Client: What chemical problem does this site on the Thermoproteota retroviral aspartyl protease pose?

Consultant: It mixes greasy side chains, exposed backbone and charged groups, so a binder must cover hydrophobic surface while satisfying polar neighbours.

Client: The target is: MTLVRARVEIHGTKKQVTATALVGTGATLTLIDREVADEIGVKYTGRKIKLVVADGHELPSELAIVDKVVIEGEELPQAHIAVTEFPQKLRQRLETLQLCTWCIIGATTLETLELTPNPKTGKLEKTQALLL

My starting nanobody, numbered sequentially along the chain, is: EVQLVESGGGLVQPGGSLRLSCAASGRTSSIEVLGWFRQAPGQEREFVALIYLILDFTDYSDSAKGRFTISRDNAKNTVYLQMNSLKPEDTGVYFCAAAEGPFTPVKYWGQGTQVTVSS

Computed backbone of the complex, before any changes:
């Protein structure tokens, strides 16, 4: 299976940042590292989120809103994200893979933008719309 | 629907070695993390070692670091735990575990294999 990665822009209240980020990993919300979130400016909601990682421990996390997320040209204004502190081993591995060390794209962001990860190609694809 | 089947447990003297195996089957394409937890009687399951399949790195609990090695054989959908320098404190049931990513809890558990370290 190939890593799924995508270009992401995160627009904060102060700055925007752009990178190639890992997609998926079972995360419900898009995750942004606390240092970067504070640098670009996010609107913290005060709602704490429990992120339980595979080894069983919890990461302190908080729900926040960014001005806009752009993934492969698809825009989502006023997007909900989770601010957390990325573990050092994960950061080091992401850096080795030439992926950004501060953002992982989550399932709800992709679903809202009608994007589906394809592990065979390592890319995002537009989800076929359901007839309503 | 992932099934995990452990093998390789047994009785061993302190200082000895064992190699555990876990074969994964079913819809394994969604699994990004495999590894091992253990449980002594009356205790909660505790993390031992994980391998991140797509990210390709390993992580160990403090008690396992330096003594245990997790590895995989992608051709056989199998993960191994080589346990060296075993201590009586390592006694317990060892469970294979699978998660869909680093930021999700374990979703699938094996039946467990008993490891007993005793004179």

How do they meet?

Consultant: CDR3 lies along target Val52 to Ala54 and reaches a hydrophobic patch. CDR2 meets the target helix bearing Lys89 and Arg93, while framework residues cover target Asp55. Every structure and outcome here is a computed prediction, untested by experiment.

Client: We substitute binder residues, comparing each round with the template, the best design so far. Rate Phe57 to Ile as positive, negative or null for affinity.

Consultant: Negative, most likely. Phe57 rests on target Arg93, and Ile adds target Lys89 and Leu90. New hydrogen bonds form elsewhere, but binder Pro102 loses its backbone bond to target Ala54 and its contact with Thr25. Touching more residues apparently cannot make up for that.

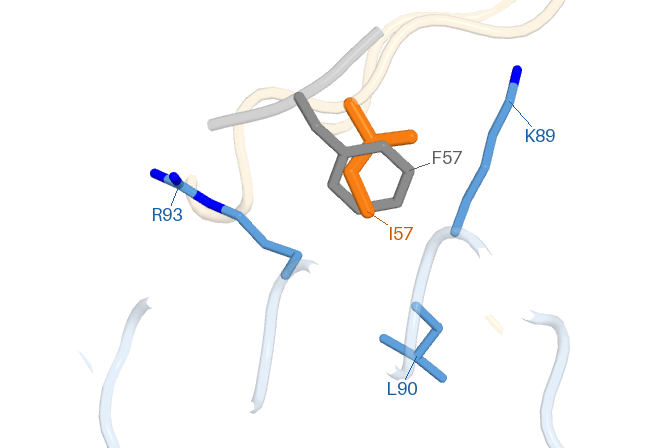
Phe57 to Ile beside target Lys89, Leu90 and Arg93, with the old side chain gray, the new one orange and target residues blue. Throughout, dashed lines are the polar contacts of just the one model drawn; some don't hold up in repeat predictions, and the text doesn't count them.

Client: I need a binder at least as good as the template. Does Gly101 to Pro clear that bar?

Consultant: No, it is predicted to fall far short. Gly101, in CDR3, only grazes target Thr25 and Ala54, yet the variant has no reliable placement. The loop may need glycine's small size or backbone freedom.

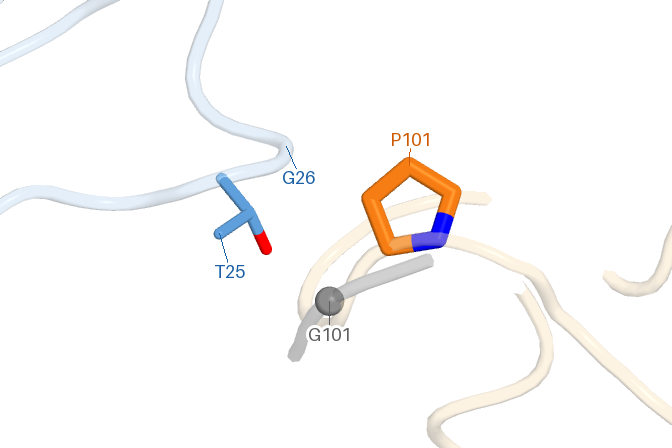
Gly101 to Pro near target Thr25 and Gly26.

Client: How would you describe the impact of Phe103 to Met?

Consultant: Positive, most likely, so this becomes the template. Both side chains contact target Leu31, Leu59, Pro87 and Leu90. Met trades target Val53 and Ile104 for Phe86, and binder Pro102 now reaches target Leu90. A flexible hydrophobic chain may fit this patch better than a rigid ring.

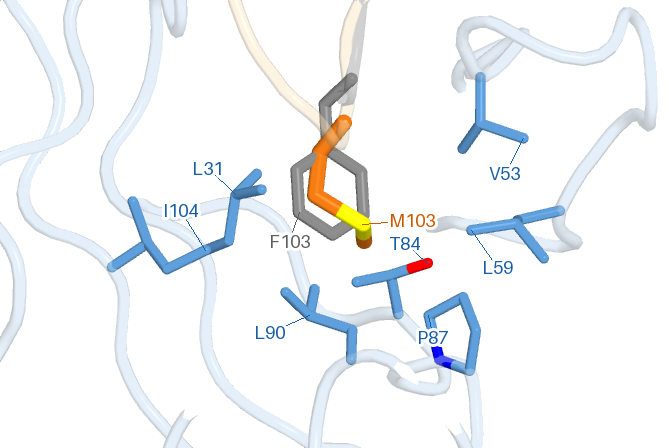
Phe103 to Met among target residues including Leu31, Val53, Leu59, Pro87 and Leu90.

Client: Is binding better after Ile31 to Lys, or not?

Consultant: It is predicted to be much worse. Binder Ile31, in CDR1, has no lasting target contact, yet with Lys the complex becomes uncertain. The contacts don't explain why.

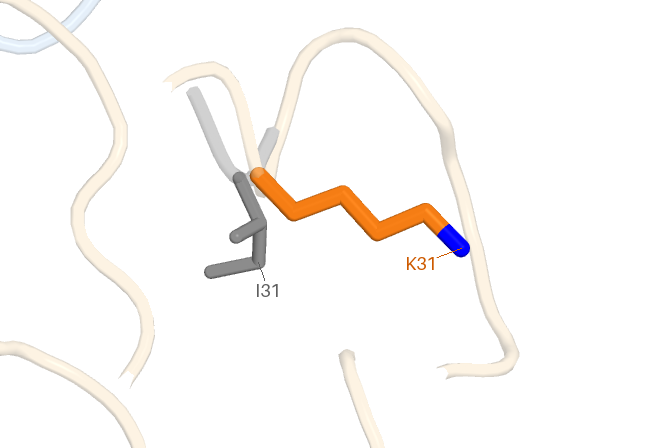
Ile31 to Lys, with no target residue close enough to draw.

Client: How do you rate Gly101 to Leu for affinity?

Consultant: Strongly negative, most likely. As with Pro, glycine's light touch on target Thr25 and Ala54 gives way to no dependable binding arrangement. The difficulty thus seems to extend beyond proline's rigidity.

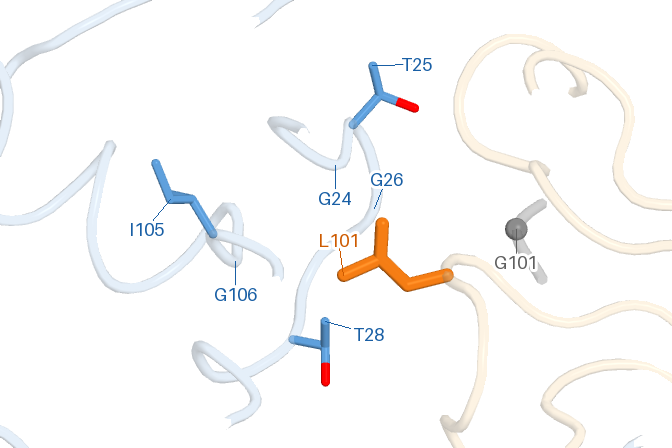
Gly101 to Leu near target Gly24, Thr25, Gly26 and Thr28.

Client: Does Pro102 to Leu at least match the template?

Consultant: No, it is expected to fall short. Pro102 sits against target Leu90, whereas Leu only brushes target Leu22, Val53 and Ile104. Binder Met103 also loses target Pro87 and Leu90, suggesting that proline helps position its neighbour.

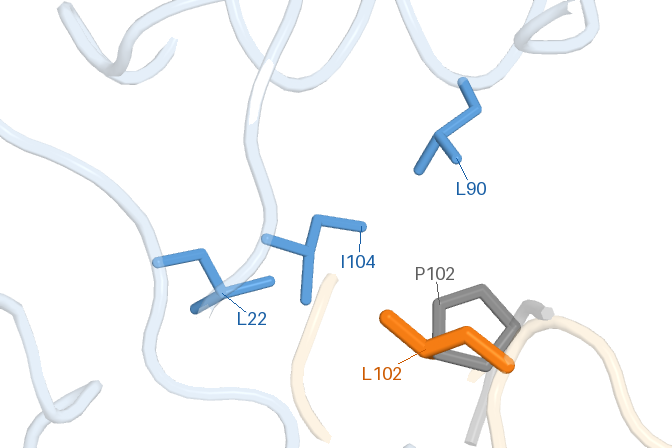
Pro102 to Leu near target Leu22, Leu90 and Ile104.

Client: What is the impact of Pro105 to Asn?

Consultant: Very negative, most likely. Pro105, in CDR3, leans on target Val52, while the Asn variant cannot be placed with confidence. Losing the ring plausibly costs both a nonpolar contact and a restraint on the loop.

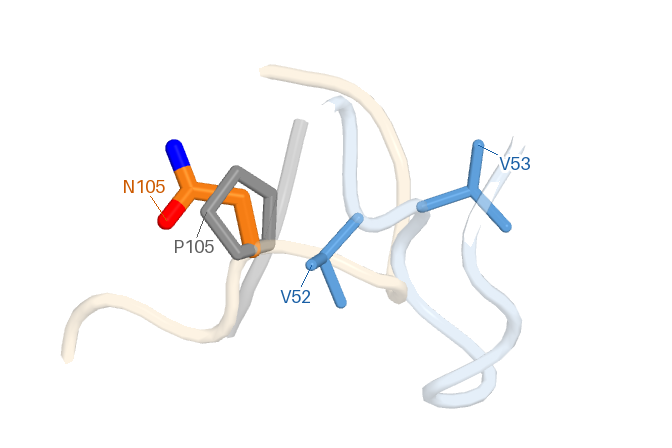
Pro105 to Asn, laid onto the earlier design's pose, beside target Val52 and Val53.

Client: Is binding better after Thr58 to Asp?

Consultant: Not better; predicted to be about unchanged, so Thr stays. In CDR2, Thr58 hydrogen-bonds through its backbone to target Lys89, which Asp scarcely reaches. An acid near a lysine does not guarantee a salt bridge.

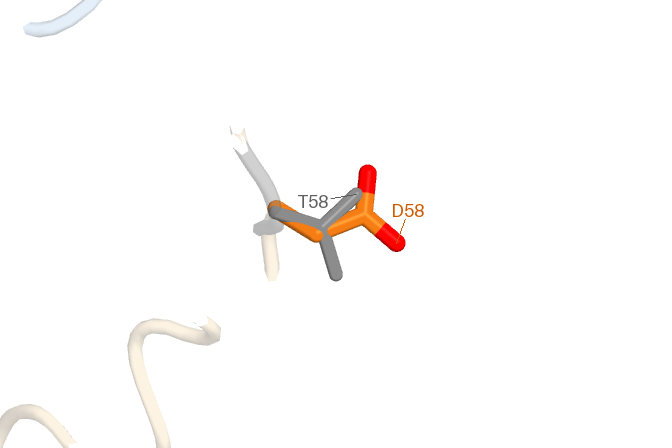
Thr58 to Asp, with no target residue close enough to draw.

Client: Rate Val33 to Thr for affinity.

Consultant: Negative, most likely. Val33, in CDR1, nestles against target Ala54, and Thr hardly meets it. The shapes are similar, but a hydroxyl is probably a poorer partner than a methyl for alanine's side chain.

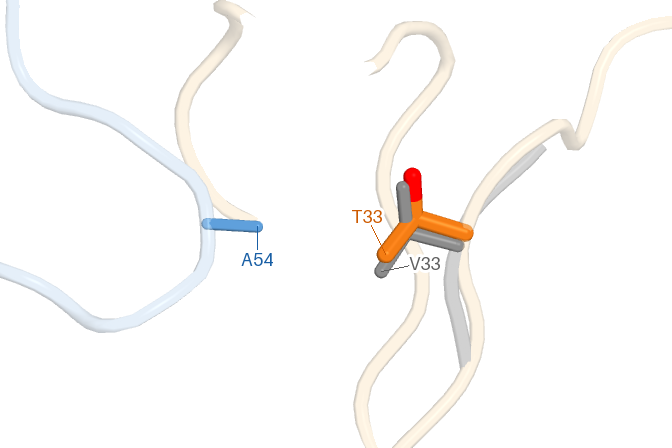
Val33 to Thr beside target Ala54.

Client: Does Phe57 to Trp clear the bar?

Consultant: Yes, it is predicted to surpass the template, and replaces it. Phe57 currently contacts target Lys89 and Arg93. Trp adds target Leu90, and binder Asp56 gains a backbone hydrogen bond to target Arg93. Ile reached the same three residues and fared worse, so a broad aromatic face against the long basic side chains may be what matters.

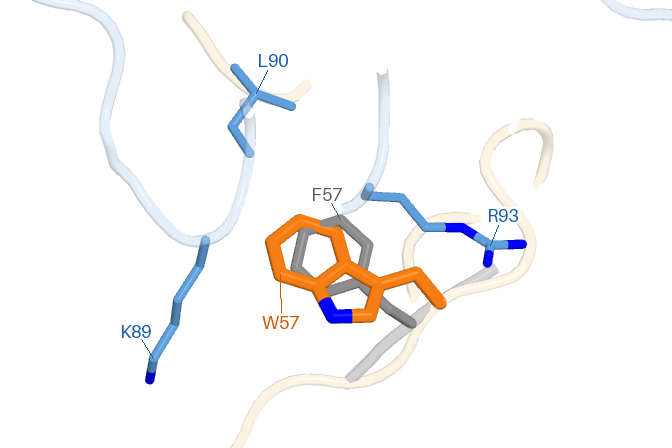
Phe57 to Trp beside target Lys89, Leu90 and Arg93.

Client: How would you describe the effect of Leu50 to Phe?

Consultant: Strongly negative, most likely. Either side chain at this CDR2 position touches target Ala54 and Asp55. With Phe, however, binder Val33 loses target Ala54, Pro102 loses its backbone bond there, and Met103 loses a contact it has regained with target Val53. The larger ring seems to wedge its neighbours away.

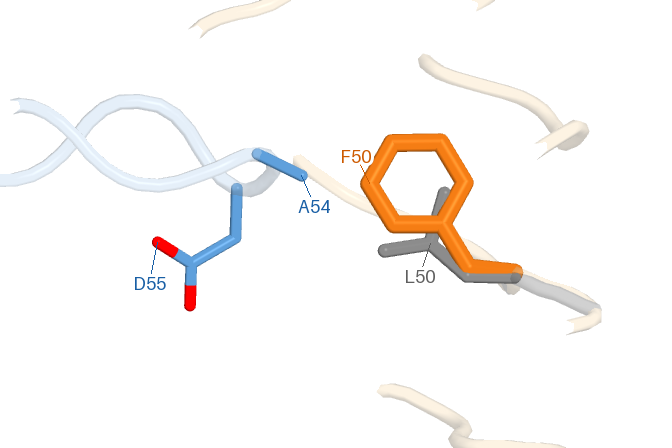
Leu50 to Phe beside target Ala54 and Asp55.

Client: Does Ser29 to Asn improve binding, or not?

Consultant: No real change is predicted, and Ser stays. Neither residue at this CDR1 position keeps a target contact, so exchanging small polar groups probably matters little.

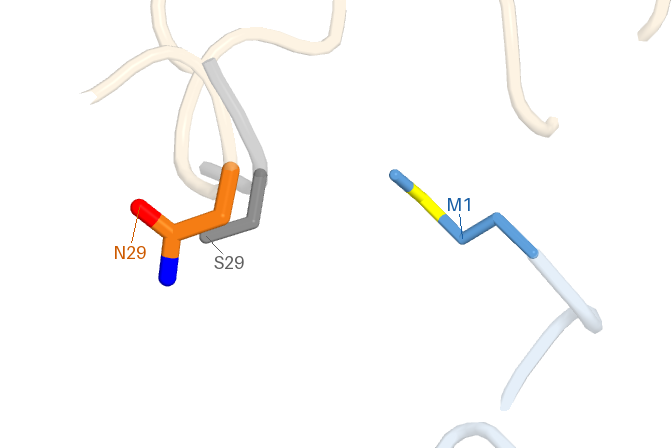
Ser29 to Asn near target Met1.

Client: Positive, negative or null for Pro105 to Val?

Consultant: Very negative, most likely. Val keeps the contact with target Val52 and adds a backbone hydrogen bond to it, but binder Pro102 loses its bond to target Ala54. Considering Asn too, I infer that proline's hold on the loop matters beyond being nonpolar.

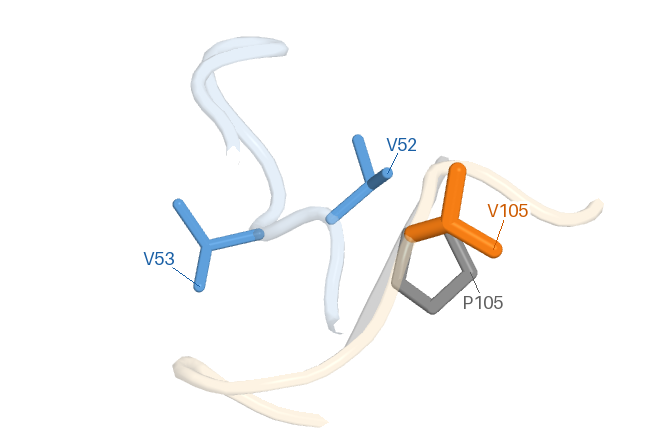
Pro105 to Val beside target Val52 and Val53.

Client: Is Leu55 to Lys at least as good as the template?

Consultant: Yes, it is predicted to roughly match it, though Leu is kept. Lys retains the contact with target Leu97 but drops the backbone bond to target Arg93, as does binder Asp56. Binder Tyr52 gains target Arg93, and Trp57 shifts from target Lys89 toward Thr96 and Leu97, while binder Val33 loses target Ala54. The gains and losses seem to cancel.

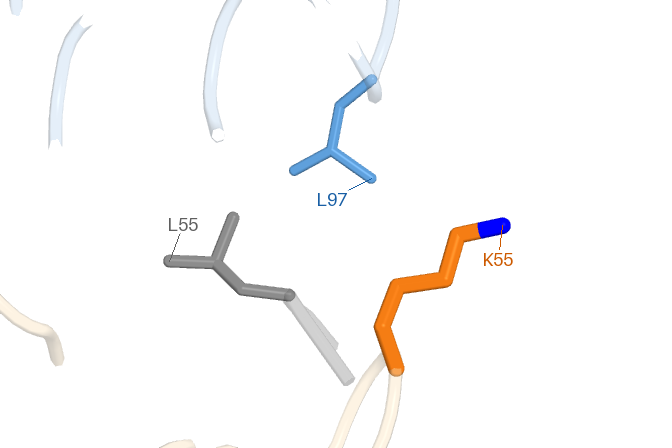
Leu55 to Lys beside target Leu97, with the old binder laid onto the new pose.

Client: What impact does Gly101 to His have?

Consultant: A large negative one, most likely. In this template, Gly101 forms a backbone hydrogen bond with target Thr25. His instead presses on target Gly24, Gly26 and Ile104, and binder Pro102 loses target Leu90. Together with Pro and Leu, this suggests that a side chain here disturbs how the loop sits.

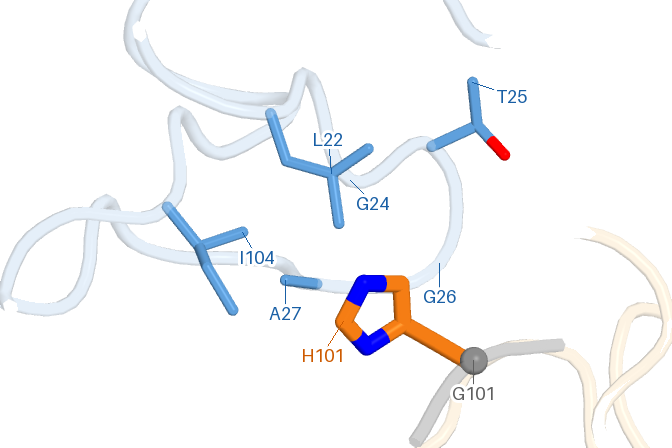
Gly101 to His among target residues including Gly24, Thr25, Gly26 and Ile104.

Client: Is binding better after Val106 to Pro, or not?

Consultant: Better, the predictions say, so it becomes the template. Val106, in CDR3, only skims target Ala54, whereas Pro settles against it. A proline next to binder Pro105 may also stiffen the loop in its bound shape.

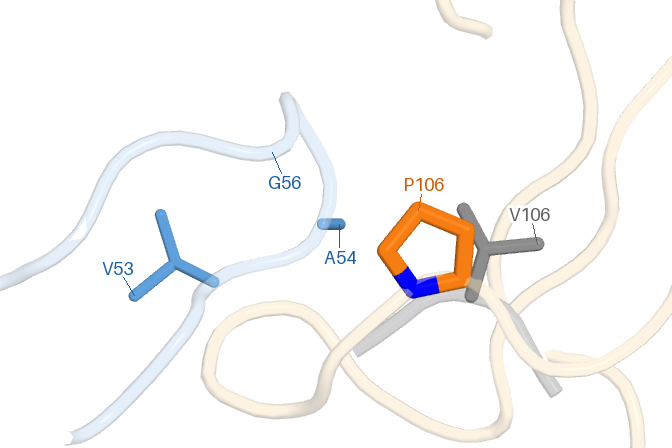
Val106 to Pro near target Val53, Ala54 and Gly56.

Client: Which design comes out best overall?

Consultant: The one combining Phe103 to Met, Phe57 to Trp and Val106 to Pro. It is predicted to bind far better than the start, with a confidently modelled interface.

Its sequence is: EVQLVESGGGLVQPGGSLRLSCAASGRTSSIEVLGWFRQAPGQEREFVALIYLILDWTDYSDSAKGRFTISRDNAKNTVYLQMNSLKPEDTGVYFCAAAEGPMTPPKYWGQGTQVTVSS

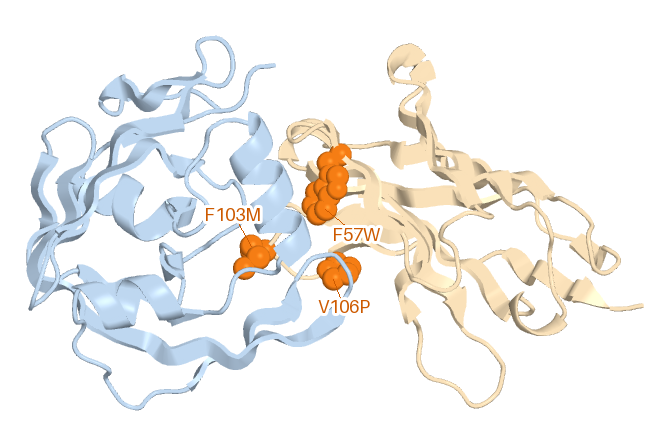
The whole final complex, with the target pale blue, the binder pale orange and side chains that differ from the start as orange spheres.

Client: So what does this target want from a binder?

Consultant: The predictions favor a snug enclosure of target Ala54, with backbone hydrogen bonds from binder Pro102 and Thr104 and nonpolar contacts from binder Val33, Leu50 and Pro106. In CDR3 they favor glycine at 101, prolines at 102, 105 and 106, and flexible Met103 against target Leu31, Val53, Leu59, Pro87 and Leu90.

On the target helix, they favor a large aromatic, binder Trp57, across Lys89, Leu90 and Arg93. Binder Asp59 forms a salt bridge with target Lys89, and framework Phe37 and Phe47 cover target Asp55, though no round probes those roles.

Binder positions 29, 55 and 58 appear tolerant of the substitutions tried. The predictions argue against a side chain at binder position 101, extra bulk at 50, a hydroxyl at 33, lysine at 31 and replacing the prolines at 102 or 105. Above all, they disfavor gaining a contact at the cost of the backbone pairing with target Ala54.